Minibinder mutations against an HPt domain-containing protein

The target is an HPt domain-containing protein from Cyclobacteriaceae.

Target sequence: MFKYLDREKIFHFFEEEEMVSEMLGLILATNIRELKNLKSIYDSGDYERLRKTCHKSKPTMLYLGSTYLRDELEQVERNIPEKFEDLYPPFLDKIAELEAEIGDFLREISNE

Starting binder sequence: MSRRERYRRRNRELARKNPRLRTEAMAEALADSDGDIEDDERQFDAFLDKYNDALVRRLAREL

Everything said here about structures and binding comes from computational prediction, with nothing measured.

1. The starting binder is the first parent, and this mutant combines R16H and D40V. Binder Arg16, in helix 1, forms a salt bridge with target Glu16, while binder Asp40, in helix 3, pairs with target Lys9 and Arg70 and rests against Leu62. The two mutations are predicted to diminish binding sharply. No reliable bound arrangement emerges. Losing charge pairs at separate sites is a likely cause, though their shares cannot be separated.

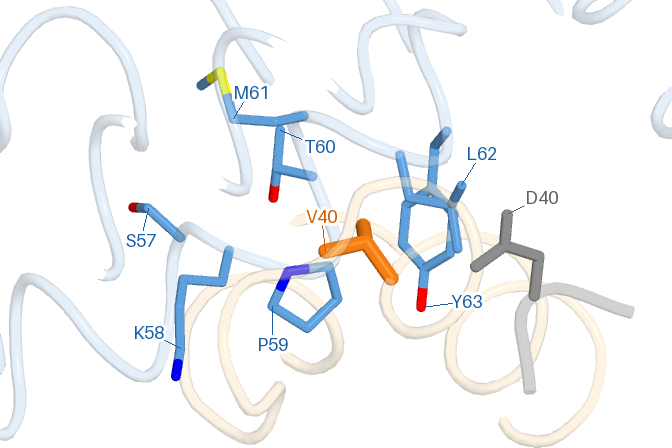
D40V overlaid on the parent's pose near target Lys58, Pro59, Leu62 and Tyr63, with the old side chain gray, the new one orange and target residues blue. These views use one predicted model apiece and draw its polar contacts as dashes; some don't hold up in repeat predictions, and the text doesn't count them.

2. Y51F removes the hydroxyl from a helix 3 tyrosine that lies against target Met19. Predicted binding is essentially unchanged, and the parent is kept. Binder Phe51 makes the same contact, which suggests that the ring does the work here.

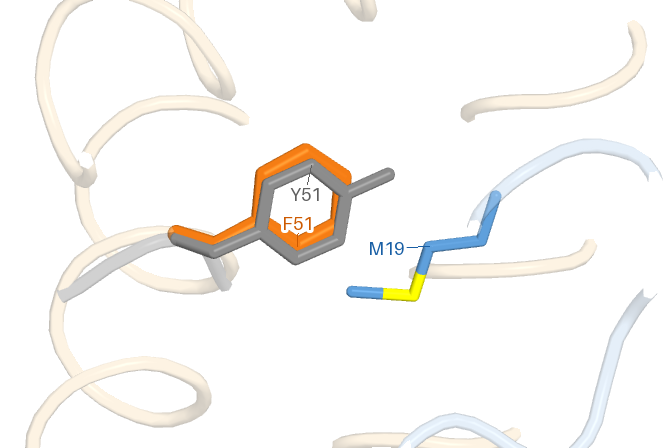
Y51F beside target Met19.

3. L30F and F47M alter two hydrophobic binder residues. Leu30, in helix 2, touches target Leu26, Ile27 and Tyr63, and Phe47, in helix 3, touches target Phe14 and Tyr63. This mutant is predicted to diminish binding. Both replacements keep those partners, and Phe30 also reaches target Met23, so the contacts alone do not explain the result. The added ring may crowd its site, or flexible methionine may fit the target's aromatic residues less well.

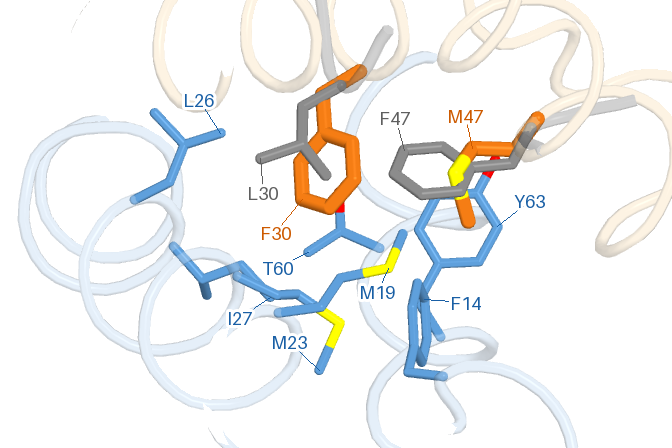
L30F and F47M among target Phe14, Met23, Leu26, Ile27 and Tyr63.

4. F44G and F47A take both phenylalanines out of helix 3. Binder Phe44 contacts target Phe13, Phe14, Leu62 and Tyr63, sharing Phe14 and Tyr63 with binder Phe47. Together the mutations are predicted to diminish binding. Gly44 only grazes target Phe13, Ala47 retains just Tyr63, and the binder's Asp40 and Gln43 lose their bonds to target Arg70 and Tyr63, respectively. The hydrophobic patch is probably left underfilled, and glycine may also loosen the helix.

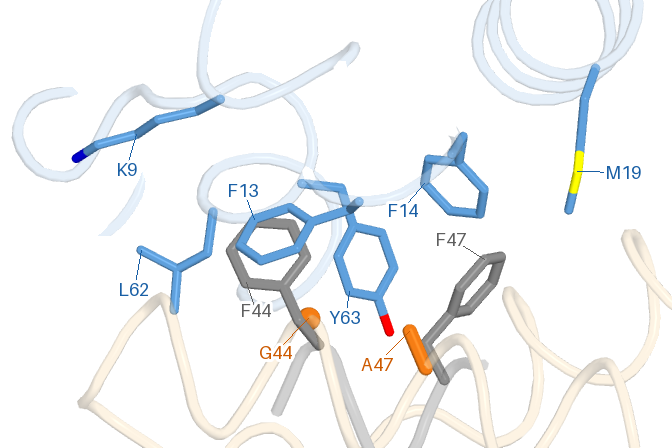
F44G and F47A facing target Phe13, Phe14, Leu62 and Tyr63.

5. T23E and M26L both fall in helix 2, where binder Thr23 hydrogen-bonds to target Glu22 and binder Met26 lies against target Met19, Met23 and Leu26. The pair is predicted to boost binding, and this mutant becomes the parent. Binder Leu26 keeps the methionine's partners, and Glu23 now leans on target Leu26. The binder's loop also engages target Lys58, through the Gly35 backbone and an Asp36 salt bridge. Leucine may cover the same surface with less flexibility, and glutamate suits a helix better than threonine, but neither mutation can be credited alone.

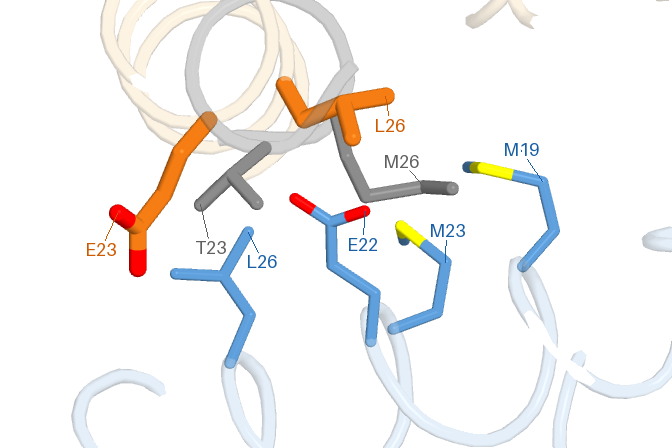
T23E and M26L with target Met19, Glu22, Met23 and Leu26.

6. A15G and A27G replace binder alanines in helices 1 and 2 that only brush target Glu18 and Leu26, respectively. The mutations are predicted to diminish binding. Gly15 has no lasting contact, while Gly27 still brushes target Leu26. With so little direct contact at stake, the likelier cost is glycine's tendency to destabilize helices.

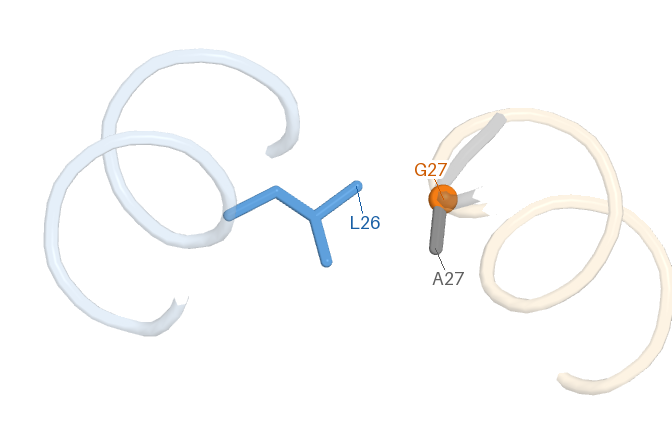
A27G beside target Leu26.

7. Y7I changes a helix 1 tyrosine that, in this parent, rests on target Met19. The substitution is predicted to diminish binding. Ile7 makes no persistent contact with the target, and the salt bridge between binder Asp36 and target Lys58 disappears. Although binder Tyr51 picks up target Met19, the shorter isoleucine may give up useful reach or support within the binder.

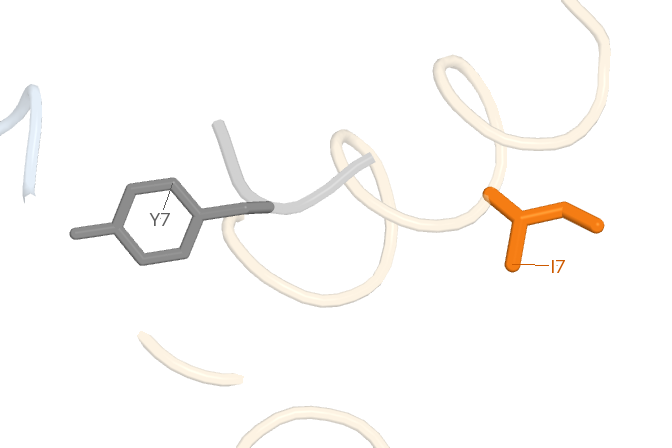
Y7I, with the parent overlaid on the mutant's pose and no target residue near enough to draw.

8. D40G removes the helix 3 side chain that pairs with target Lys9 and Arg70 and touches Leu62. On its own, it is predicted to diminish binding severely. The mutant has no convincing placement on the target. The acid probably anchors helix 3 to these basic residues, which would also fit the earlier mutant containing D40V, although glycine may add a cost in helix stability.

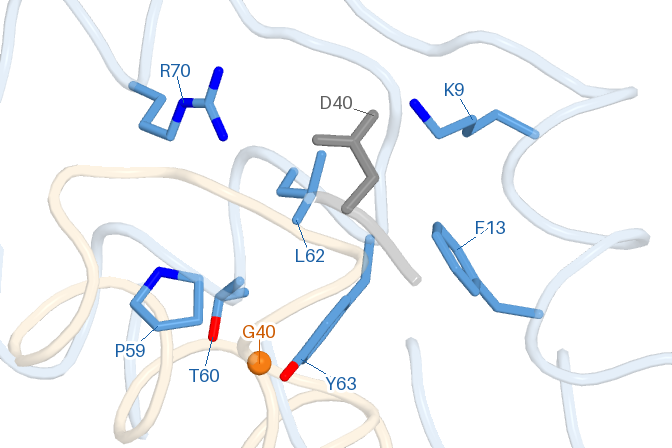
D40G overlaid on the parent's pose near target Lys9, Leu62 and Arg70.

9. P19M changes a helix 2 proline that skims target Glu22, and G35E changes a loop glycine whose backbone hydrogen-bonds to target His55 and Lys58. This combination is predicted to diminish binding greatly. Glu35 touches target His55 and forms a salt bridge with Lys58, but the binder shifts, with its Met19 just reaching target Leu26 and its Leu26 leaving target Met19 and Met23. Proline and glycine both shape the backbone, so replacing them may disturb helix 2 more than a new charge pair can repay.

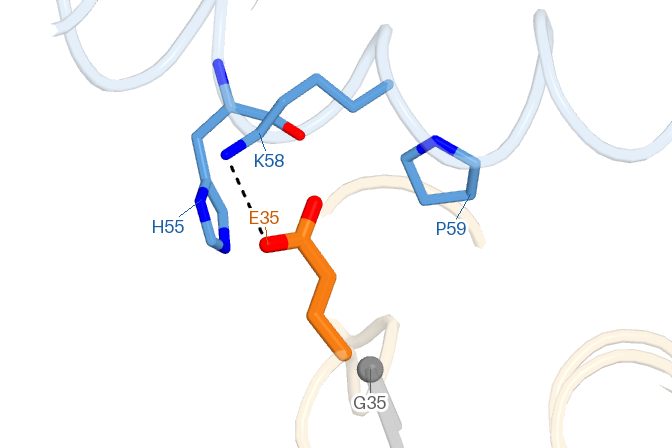
G35E with target His55, Lys58 and Pro59, the parent overlaid on the mutant's pose.

10. F44V shrinks the helix 3 residue that, in this parent, contacts target Phe13, Phe14 and Tyr63. The mutation is predicted to boost binding, so it joins T23E and M26L in the new parent. Val44 keeps these partners and adds target Leu62. Binder Leu30 regains target Ile27 and Tyr63, and binder Ser33 hydrogen-bonds to Tyr63, although the Gly35 backbone bonds are lost. A compact hydrophobic side chain seems to let the binder settle more snugly around target Tyr63.

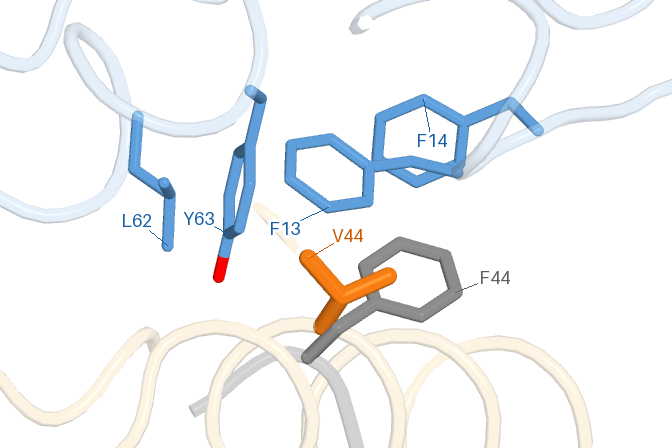
F44V among target Phe13, Phe14, Leu62 and Tyr63.

11. V44Y puts a ring in place of the valine nestled among target Phe13, Phe14, Leu62 and Tyr63. It is predicted to diminish binding. Tyr44 retains all of these, reaches target Lys9 and hydrogen-bonds to the backbone of target Leu62, while binder Glu41 loses its hydrogen bond to target His12. As with phenylalanine, the ring may be too bulky for the best fit, despite its additional contacts.

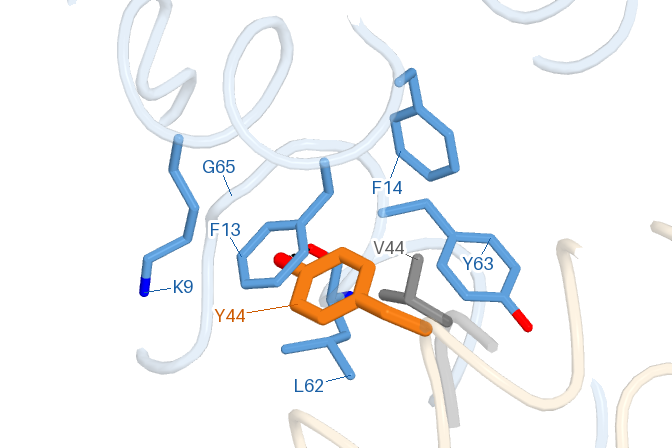
V44Y with target Lys9, Phe13, Phe14, Leu62 and Tyr63.

12. G35L and D36Y add bulk to the binder's loop, where Gly35 lightly touches target His55, Lys58 and Pro59, and Asp36 hydrogen-bonds to His55. They are predicted to leave binding about where it was, and neither is carried forward. Tyr36 lies across those same target residues, while Leu35 only skims Pro59. The new packing may be offset by binder Ser33 losing its hold on target Pro59 and Tyr63.

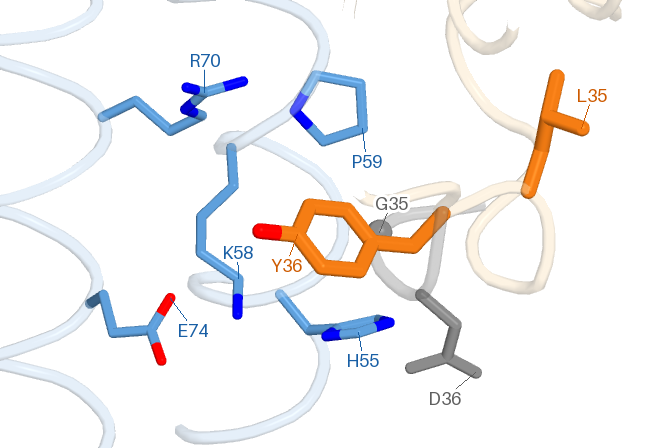
G35L and D36Y near target His55, Lys58 and Pro59.

13. V44L lengthens by one carbon the binder side chain facing target Phe13, Phe14, Leu62 and Tyr63. The change is predicted to diminish binding sharply. Leu44 loses target Phe14, and the bond from binder Glu41 to target His12 goes too. These modest losses do not fully explain the drop, and neither does size, since the larger tyrosine fares less badly. Shape may matter, as valine branches next to the backbone and leucine farther out.

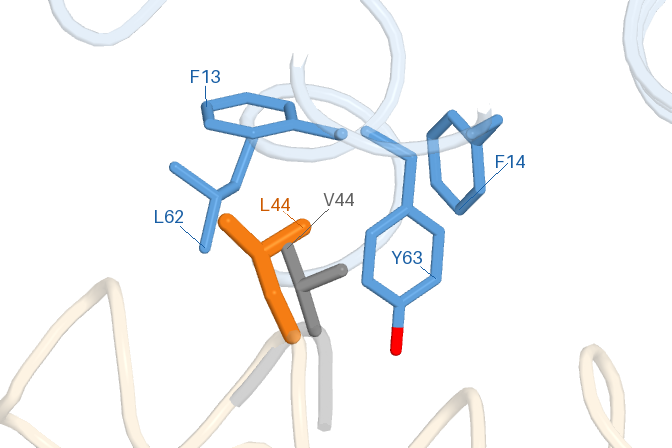
V44L among target Phe13, Phe14, Leu62 and Tyr63.

14. E23Y and A27Y place tyrosines a turn apart on helix 2, where binder Glu23 leans on target Leu26 and binder Ala27 barely reaches it. The pair is predicted to diminish binding heavily. Tyr23 still touches target Leu26, but Tyr27 finds no stable partner. The binder moves, and its Leu30, Asp36 and Gln43 lose target Ile27, His55 and Pro59, respectively. This edge of the interface may be unable to accept both rings without displacement.

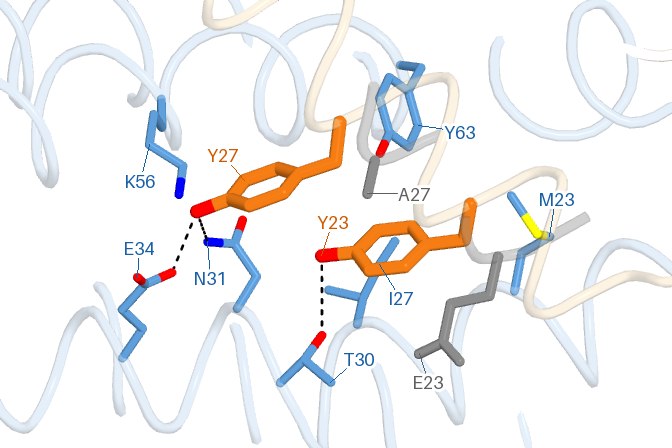
E23Y and A27Y near target Met23, Ile27, Thr30 and Asn31, the parent overlaid on the mutant's pose.

15. L26N and L30S make both helix 2 leucines polar. Binder Leu26 contacts target Glu22, Met23 and Leu26, while binder Leu30 contacts target Met23, Leu26, Ile27 and Tyr63. These mutations are predicted to diminish binding drastically. No dependable complex is modelled, probably because small polar side chains gain little from burial against this largely hydrophobic surface.

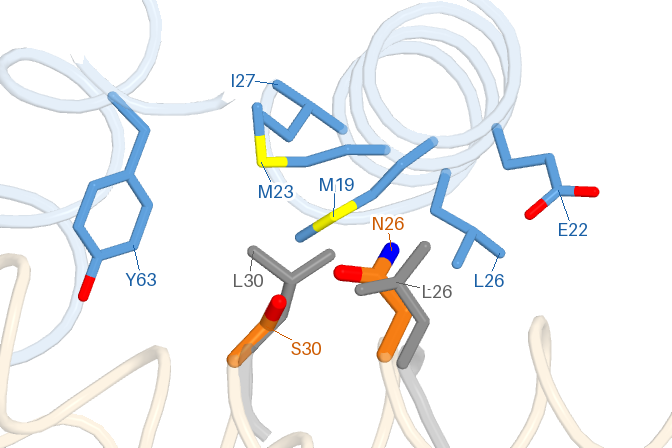
L26N and L30S overlaid on the parent's pose near target Met23, Leu26, Ile27 and Tyr63.

16. L30Y alone replaces the binder leucine that spans target Met23, Leu26, Ile27 and Tyr63. It is predicted to diminish binding by a wide margin. Tyr30 keeps target Leu26 and Ile27 but trades Met23 and Tyr63 for Asn31 and a hydrogen bond to Thr60. Binder Gln43 also loses its bond to target Tyr63. The long ring apparently fits the leucine's site poorly, in keeping with the mutant that contained L30F.

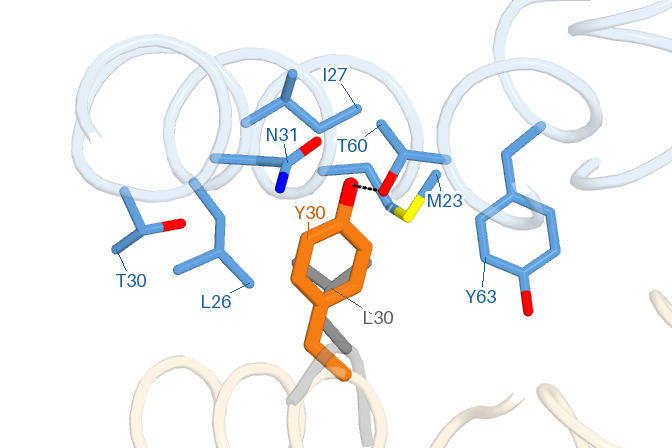
L30Y with target Met23, Leu26, Ile27, Asn31, Thr60 and Tyr63.

17. R12P changes a helix 1 arginine that lies against target Glu16 and forms a salt bridge with it, and E23A trims the helix 2 glutamate resting on target Leu26. Together they are predicted to diminish binding steeply. The binder's position on the target becomes uncertain. Proline removes a charge pair and probably disrupts helix 1, but the lost Glu23 contact may contribute as well.

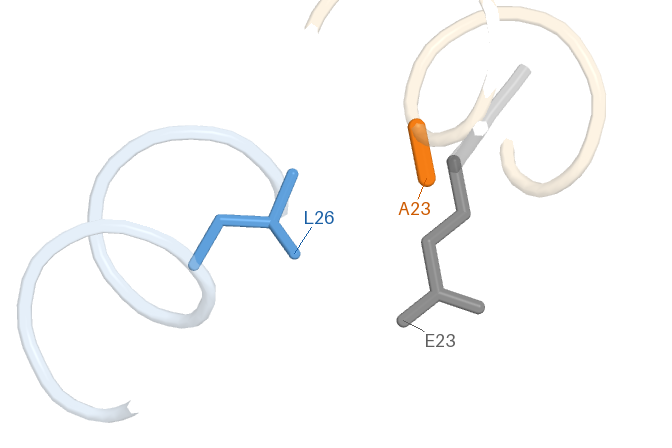
E23A overlaid on the parent's pose beside target Leu26.

18. F47Y and L48Q add polar groups to helix 3, where binder Phe47 touches target Phe14, Met23 and Tyr63, and binder Leu48 touches target Phe14 and Met19. This mutant is predicted to diminish binding strongly. Tyr47 keeps the same neighbours, while Gln48 stays on target Phe14, leaves Met19 and hydrogen-bonds to the backbone of Phe13. That bond probably cannot repay the cost of burying polar groups, though either mutation could dominate.

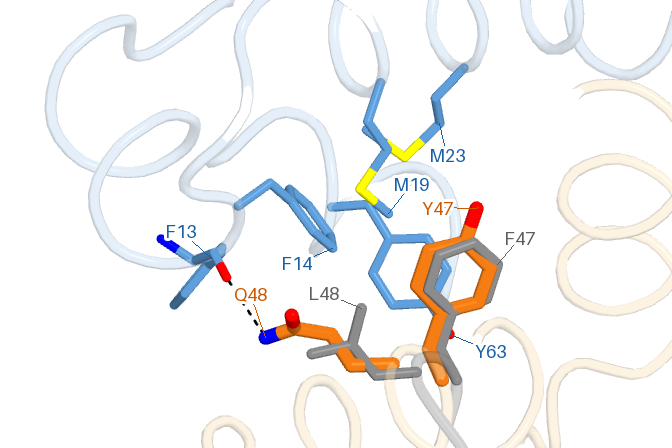
F47Y and L48Q with target Phe13, Phe14, Met19, Met23 and Tyr63.

19. R22F replaces the helix 2 arginine that forms salt bridges with target Glu18 and Glu22. The mutation is predicted to diminish binding severely. Phe22 lies against target Met19 and Glu22, and binder Gln43 loses its hydrogen bond to target Tyr63. A neutral ring cannot balance the glutamates, so this acidic patch appears to need a positive partner.

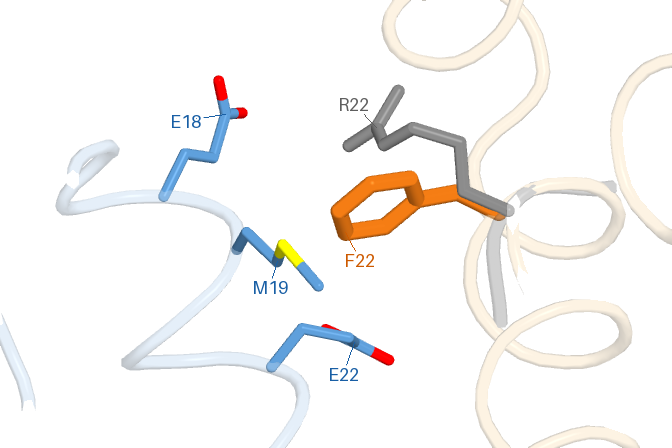
R22F beside target Glu18, Met19 and Glu22.

The best design overall is mutant 10, carrying T23E, M26L and F44V. Together these are predicted to boost binding greatly over the starting binder, and the interface is modelled with confidence.

Final binder sequence: MSRRERYRRRNRELARKNPRLREEALAEALADSDGDIEDDERQVDAFLDKYNDALVRRLAREL

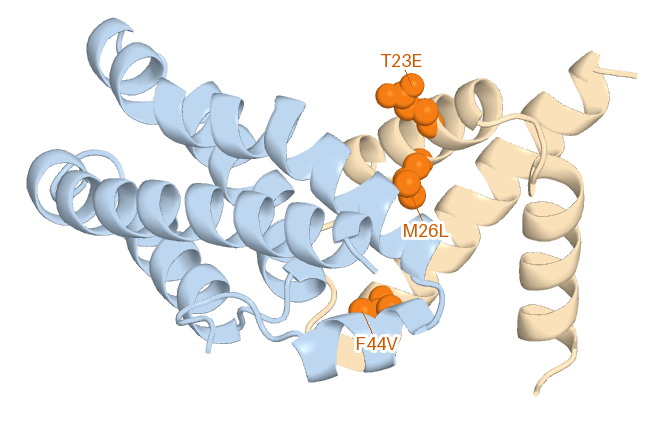
The final complex, with the target pale blue, the binder pale orange and the side chains changed by T23E, M26L and F44V as orange spheres.

The predictions favor a closely fitted hydrophobic centre. On the binder's helix 2, leucines at 26 and 30 cover target Met23, Leu26, Ile27 and Tyr63. On helix 3, valine is the best residue tried at 44, facing target Phe13, Phe14, Leu62 and Tyr63. Binder Phe47 and Leu48 extend that surface over target Phe14, Met19 and Met23, and position 51 accepts tyrosine or phenylalanine.

Around this centre, the predictions favor complementary charges: binder Arg22 against target Glu18 and Glu22, and binder Asp40 against target Arg70. Binder Arg12 against target Glu16 and binder Glu23 against target Leu26 are worth keeping, although neither is changed in isolation. Binder Ser33 and Gln43 hydrogen-bond to target Tyr63 in the final model but are untested, and loop positions 35 and 36 can take bulk with no net predicted gain.

The predictions argue against rings at binder position 30, rings or leucine at 44, paired tyrosines at 23 and 27, and the loss of Tyr7. They also disfavor polar replacements in the hydrophobic centre and new glycines or prolines within helices. An extra contact or hydrogen bond is a poor guide to predicted binding when it comes at the expense of the existing fit.